Side-chain changes in a nanobody designed against a BrnT family toxin

The target, a BrnT family toxin from Alphaproteobacteria: MEIEFDPEKDARNRAERGLPFLLIVHVLAGMVGEYEDTRRDYGETRMTVFGLVNGRLLTATYTRRGDVIRVISLRKANEREQRKWLKRE

The starting binder, a nanobody (VHH): EVQLVESGGGLVQPGGSLTLSCAASGFTSSIPPAAWYRQAPGKKRELVAGISSGGSTYYMDSVKGRFTISRDNAKNSVYLQMNSLRAEDTAVYYCATLNSGYPLKLSDYEKNLLWGQGTLVTVSS

Computed backbone of the complex, before any changes:
């Protein structure tokens, strides 16, 4: 399994949000929910995941092709998303 | 198949230093991202630091400036240098890497990372 991403997008995300794209590994380890983005045909499956990393809910969007995961975005979940995904099941 | 074995834990005084090692076997020439987690008694396992395949590092705020993660690809090893240790750093420390043998799915999310057995670090007078 390989993680790839645009290095400039990662650098920008690190500088502006303090969140390296590599954190997706840990978001997946603490996953509490996911969904497939079907709003348009991207030619490949696009997924959005929500996961806890050290008690903080993060969300990432990625595509997967075989053994390669390409990170598109990664950010802190907003308050609405926190209420949705952090309620107990 | 990949196996991870942590070592280097022990008892150390506050302000002291300790180096943890994570020996990996079964890696190919393309070593995946690795990380250190820790779990204190009665607490959830938490991410401490991570390192990419290319050597880029990432630290959680609680350890930034005190801990250093590194890797030696020739030895298939990842290290955590811990300096200025505090009682709050007492935990079992786990090495983790991306599990290339399993698909990433919600039903299998605990298998997205391969874990070692852990090494105990105790920071006490």

The site centres on a helical stretch of the target from Leu22 to Gly30, largely hydrophobic apart from His26. Around it lie target Met1, Ile3, Arg14, Pro20, Met31, Val32 and Asn54. Residues are numbered sequentially along each chain, not by an antibody scheme.

All structures and binding effects here are computed, not observed in an experiment. Each trial alters the best design so far, called the reference, and is compared with it.

1. Binder Lys105, in CDR3, only grazes target Met31 and Glu34. Does K105E leave affinity intact? No, predicted affinity drops sharply, and the variant cannot be placed reliably on the target. The reversed charge may be repelled by target Glu34.

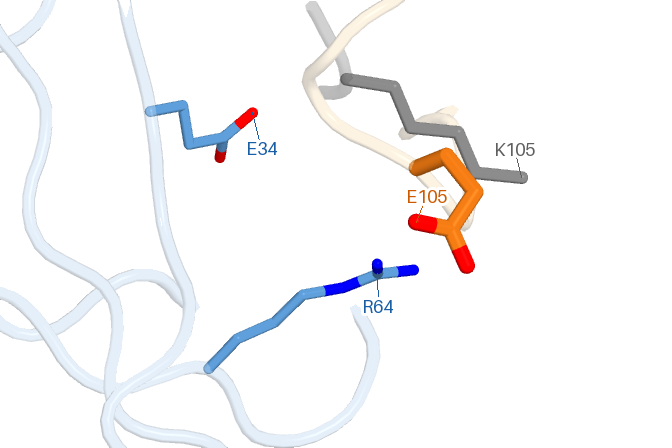
K105E beside target Glu34 and Arg64, with the old side chain in gray, the new one in orange and target residues in blue. Only one of the repeated predictions is pictured each time, with dashes for its possible hydrogen bonds; only those that persist from model to model count as bonds in the text.

2. Binder Leu113, in CDR3, rests against target Val25 and Ala29. How should L113V rank against the reference? Far below it in predicted binding, with no dependable model of the complex. Valine is also hydrophobic, but is probably too short to reach the helix as leucine does.

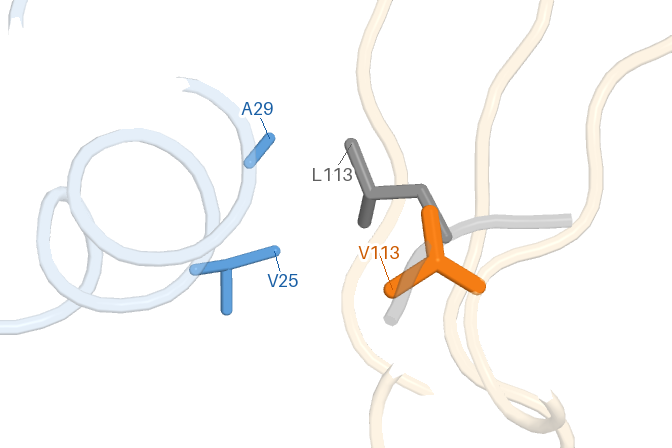
L113V overlaid on the reference pose, with target Val25 and Ala29.

3. Binder Leu106, in CDR3, contacts target Met31 and Glu34, and its backbone hydrogen-bonds to the latter. Is L106F a better binder, a worse one, or equivalent? About equivalent in the prediction, so leucine stays. Phenylalanine keeps those interactions and adds target Val32 and Gly33, but covering more of this surface apparently earns little.

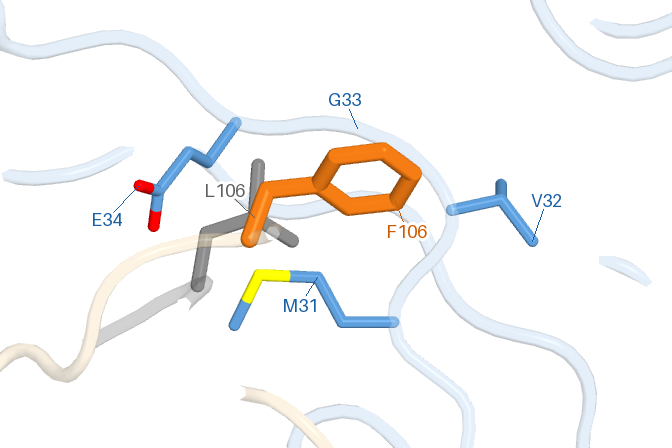
L106F with target Met31, Val32, Gly33 and Glu34.

4. Binder Ala35, in CDR1, lightly touches target His26, while binder Asn112, in CDR3, brushes target Leu28. Would you keep A35Q+N112W or drop it? Drop it; predicted binding suffers badly, and no clear bound arrangement emerges. Both side chains grow and could crowd the interface, but their effects cannot be separated.

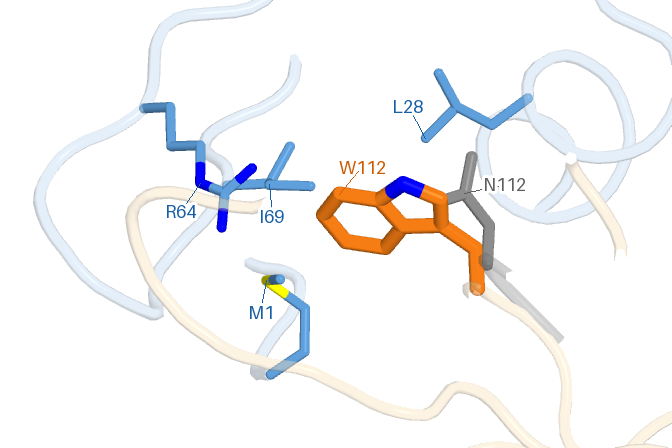
N112W overlaid on the reference pose, with target Met1, Leu28, Arg64 and Ile69.

5. Binder Ser100, in CDR3, lies against target Met1. Does affinity survive S100W intact? No, computed affinity falls, and the binder's placement becomes uncertain. A bulky indole may not fit where serine meets the target's N-terminus.

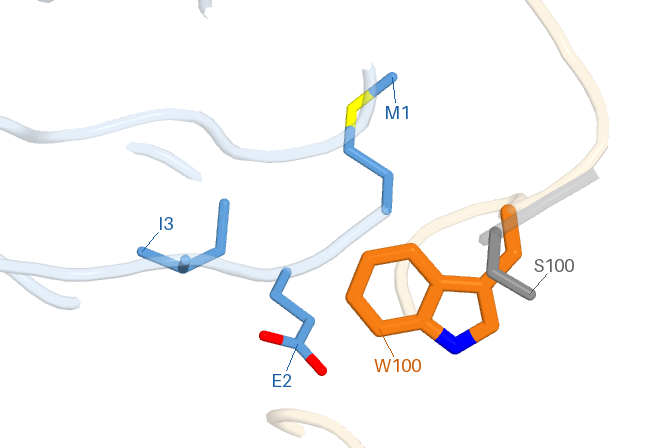
S100W near target Met1, Glu2 and Ile3.

6. Binder Ser52, in CDR2, just reaches target Leu22. Where should S52V rank? Below the reference in predicted binding. The modelled complex is too uncertain to show new contacts, but a branched side chain may be awkward in a space that suits serine.

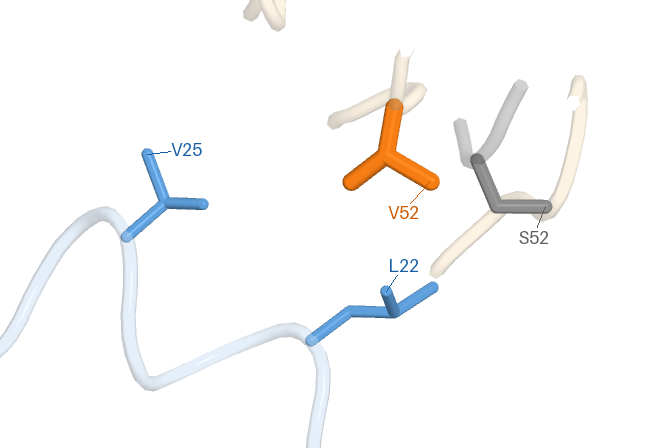
S52V with target Leu22 and Val25.

7. Binder Tyr58, in CDR2, lies across target Pro20 and Leu23. Is Y58R better, worse or equivalent? It is predicted to be a much worse binder, with no settled position on the target. The likely cause is trading an aromatic ring for a flexible, charged side chain on a nonpolar patch.

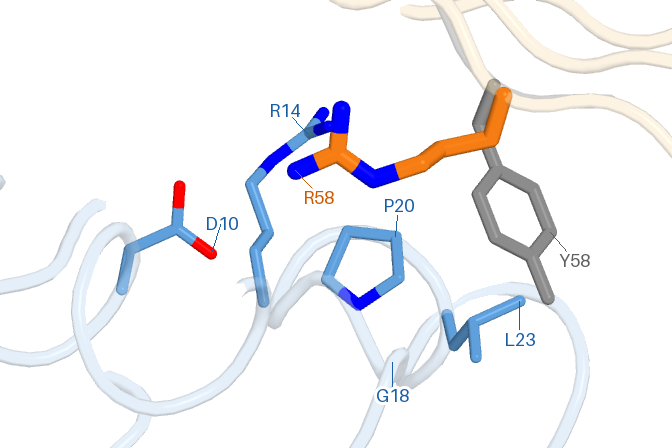
Y58R overlaid on the reference pose, with target Asp10, Arg14, Pro20 and Leu23.

8. Binder Leu98, in CDR3, nestles among target Met1, Ile3 and Val25. Would you keep L98I or drop it? Either way; predicted binding hardly shifts, and the reference stays as it is. Isoleucine retains target Met1 and Val25 but loses Ile3, and binder Leu104 parts from target Leu28. The position seems to tolerate another hydrophobic shape of the same size.

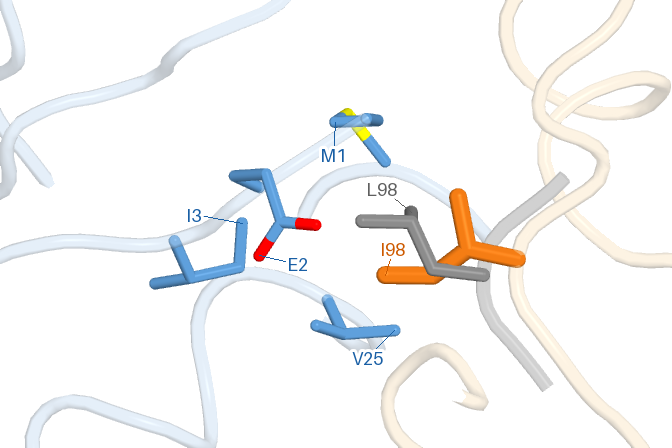
L98I among target Met1, Glu2, Ile3 and Val25.

9. Binder Tyr102, in CDR3, makes only glancing contact with target Met1 and Arg64. Does Y102D preserve affinity? No, expected affinity drops steeply, and the complex is no longer well defined. Such light contacts do not explain the loss; perhaps the ring helps support the loop.

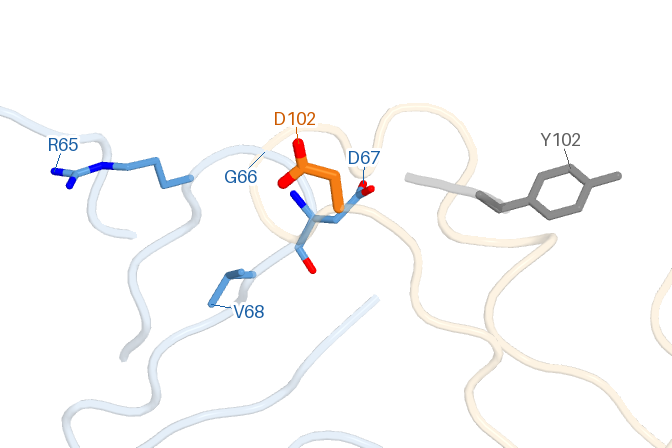
Y102D overlaid on the reference pose, with target Arg65, Gly66, Asp67 and Val68.

10. The ring of binder Tyr58 covers target Pro20 and Leu23. How should Y58K rank against the reference? Far below it in computed binding, without a trustworthy placement. Lysine fares as arginine does, which suggests that a long, positively charged chain cannot replace the ring's broad, flat surface.

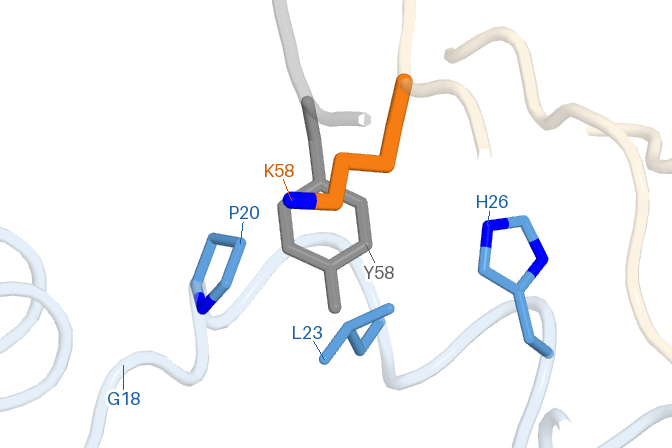
Y58K with target Gly18, Pro20, Leu23 and His26.

11. Binder Thr57, in CDR2, skims target Arg14. Does T57Y make a better, worse or equivalent binder? A worse one, by prediction, and how it would sit on the target is unclear. The contacts offer no explanation, though the large ring might disturb CDR2 next to binder Tyr58.

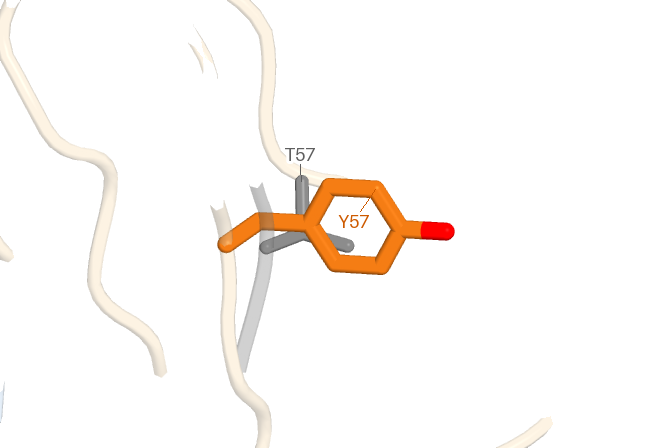
T57Y, with no target residue close enough to be drawn.

12. Binder Leu106 leans on target Met31 and Glu34, with a backbone hydrogen bond to the glutamate. Would you keep L106P or drop it? Keep it; predicted binding improves, and this variant becomes the reference. Proline only brushes target Met31, the hydrogen bond disappears, and binder Leu98 loses target Ile3, so contacts do not account for the gain. Proline restricts the backbone and may hold CDR3 in a shape suited to the site.

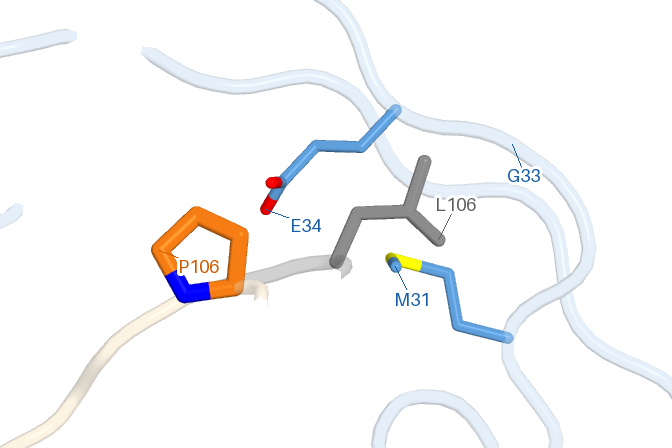
L106P beside target Met31, Gly33 and Glu34.

13. Binder Ala34, in CDR1, has no lasting contact with the target. Does A34I leave affinity unchanged? No, predicted affinity actually increases, and A34I joins L106P in the reference. Isoleucine makes no consistent target contact either, but binder Leu98 now reaches target Ala29. The larger side chain may fill space within the nanobody and help position its loops.

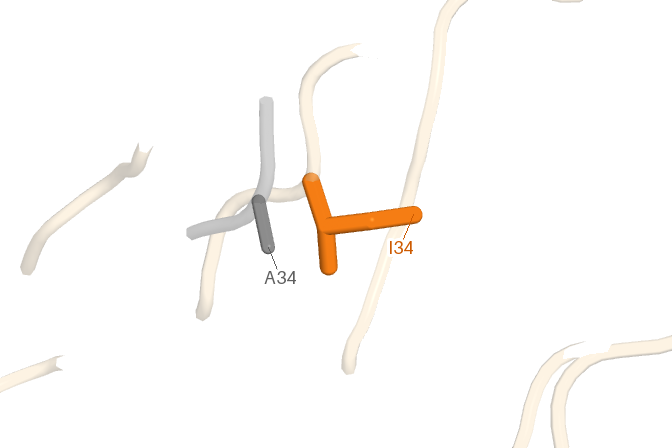
A34I, with no target residue near enough to show.

14. In this reference, binder Ser52 sits against target Leu22. Where should S52T rank? Far below the reference in predicted binding. Threonine still meets target Leu22, so the contact alone explains little. Both threonine and valine branch at the beta carbon, which suggests that branching is unwelcome here even when the hydroxyl is retained.

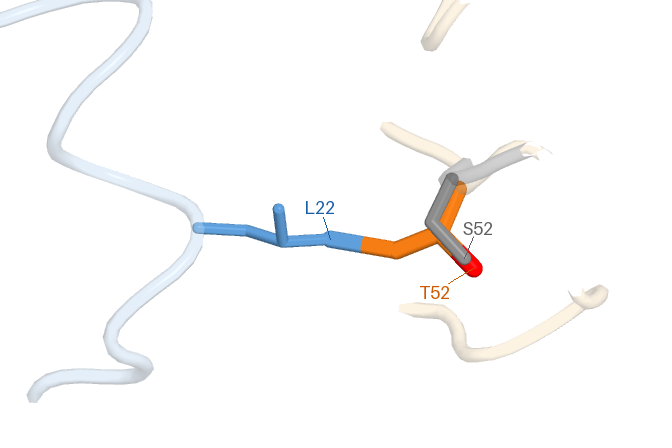
S52T next to target Leu22.

15. Binder Leu113 now rests on target Ala29. Is L113D better, worse or equivalent? Much worse in computed binding, and no reliable complex is obtained. Aspartate would put a charge against a nonpolar surface. Together with L113V, this points to a need for both reach and hydrophobicity.

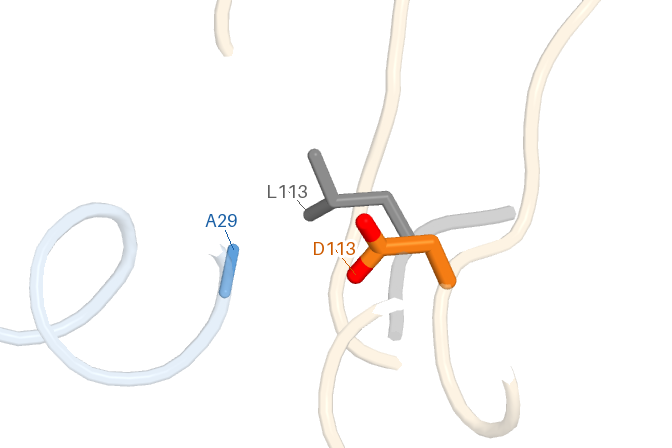
L113D overlaid on the reference pose, with target Ala29.

16. Binder Asp108, in CDR3, makes no regular contact with the target. Would you keep D108E or drop it? Drop it; predicted binding suffers. Glutamate finds no stable target partner either, yet the binder shifts. Its Tyr109 gains target Met31, while its Leu98, Leu104 and Pro106 lose target Ala29, Leu28 and Val32, respectively. Since the charge is the same, the extra methylene may be altering the loop's shape.

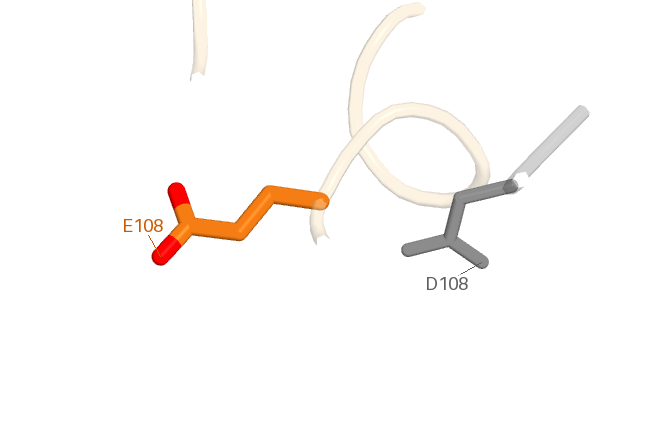
D108E with the reference binder overlaid on the variant's pose and no target residue close enough to be drawn.

17. Binder Pro32, in CDR1, grazes target Met1, and binder Leu104, in CDR3, presses against target Leu28. Does P32A+L104E leave affinity intact? No, modelled affinity falls sharply. Neither new residue holds a target contact, and the binder moves. Its Tyr102 gains a hydrogen bond to target Tyr62 and contact with target Arg64, but its Leu98 leaves target Ala29. Binder Ser107 and Asn112 also lose their hydrogen bonds to the target backbone at Met31 and Ala29. A charge at a hydrophobic contact, a loosened CDR1, or both could be responsible.

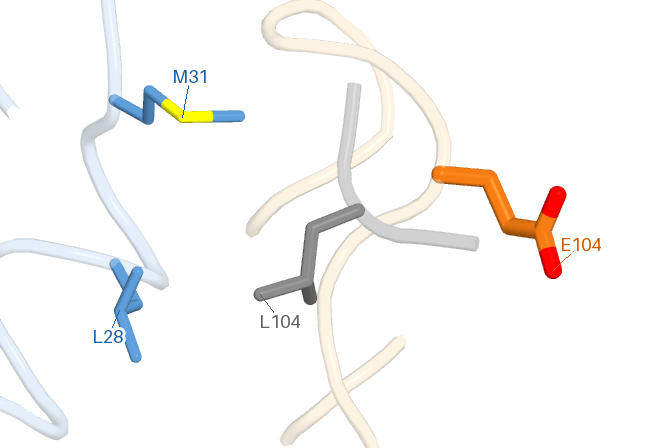
L104E with target Leu28 and Met31.

18. Binder Leu104 makes a nonpolar contact with target Leu28. How should L104Y rank against the reference? Far below it in predicted binding. Tyrosine gives up target Leu28 and only skims Met31, although binder Tyr102 gains target Arg64. The long, flat side chain probably fits this spot less well than leucine.

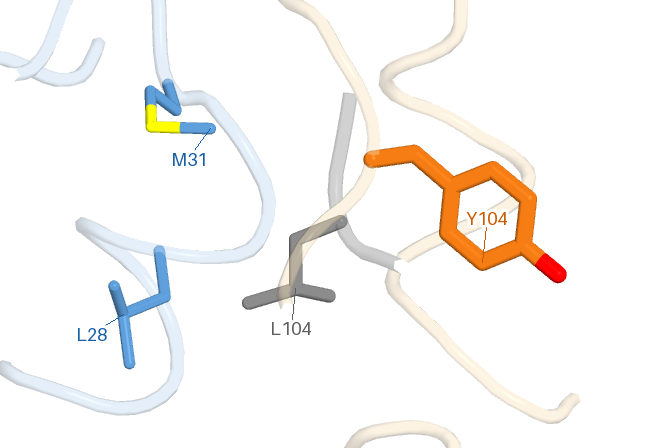
L104Y near target Leu28 and Met31.

19. Binder Pro33, in CDR1, lightly touches target Met1 and Ile3, while binder Ser107, in CDR3, forms a backbone-to-backbone hydrogen bond with target Met31. Is P33V+S107G better, worse or equivalent? It is predicted to be a better binder, and both changes enter the reference. Valine settles against target Val25 and glycine keeps the backbone bond, while binder Tyr109 loses target Gly30. New hydrophobic packing or greater backbone freedom could help, but neither change is tested alone.

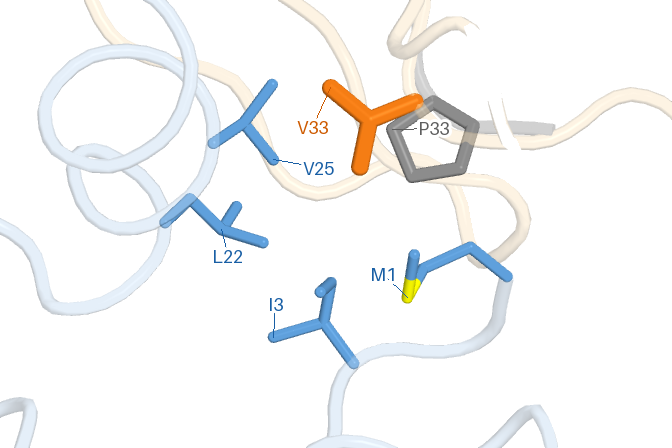
P33V with target Met1, Ile3, Leu22 and Val25.

The best design overall carries P33V+A34I+L106P+S107G and ranks far above the starting binder in predicted binding, with a confidently modelled interface.

Its sequence: EVQLVESGGGLVQPGGSLTLSCAASGFTSSIPVIAWYRQAPGKKRELVAGISSGGSTYYMDSVKGRFTISRDNAKNSVYLQMNSLRAEDTAVYYCATLNSGYPLKPGDYEKNLLWGQGTLVTVSS

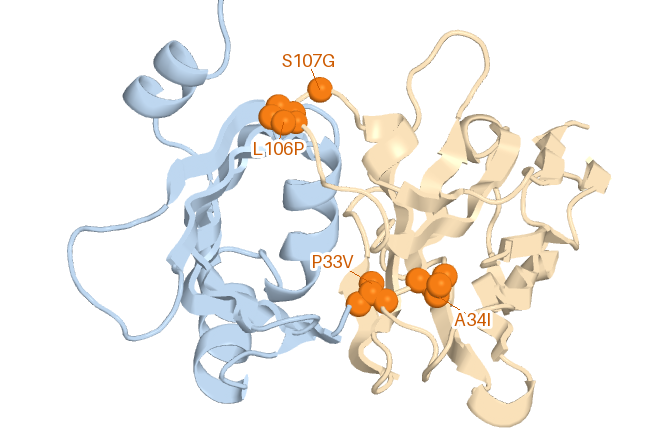
The whole final complex, with the target in pale blue, the binder in pale orange and side chains that differ from the start as orange spheres.

The predictions favor a binder that covers the target helix with closely fitted, mostly nonpolar side chains. Binder Tyr58 spans target Pro20, Leu22, Leu23 and His26, and hydrogen-bonds to that histidine, as does framework Tyr37. Leucine is the preferred residue among those tried at binder position 104, against target Leu28, and at 113, against target Ala29. Binder position 98 accepts leucine or isoleucine beside target Met1 and Val25. Binder Val33, Leu47 and Tyr109 extend the cover over target Val25, His26 and Ala29, respectively.

Around this core, the backbones of binder Leu47, Thr57 and Gly107 hydrogen-bond to target Asn54, Arg14 and Met31, and binder Asn112 bonds to the backbone of target Ala29. The predictions also favor a small, unbranched serine at binder position 52, along with Ile34, Pro106 and Asp108, which may act by shaping the binder itself.

They disfavor positive charge at binder position 58, acidic residues at 102, 105 and 113, a shorter side chain at 113, beta branching at 52, and large aromatic rings at 57, 100 and 104. Against this target, fit and loop shape appear to matter more than simply adding contacts.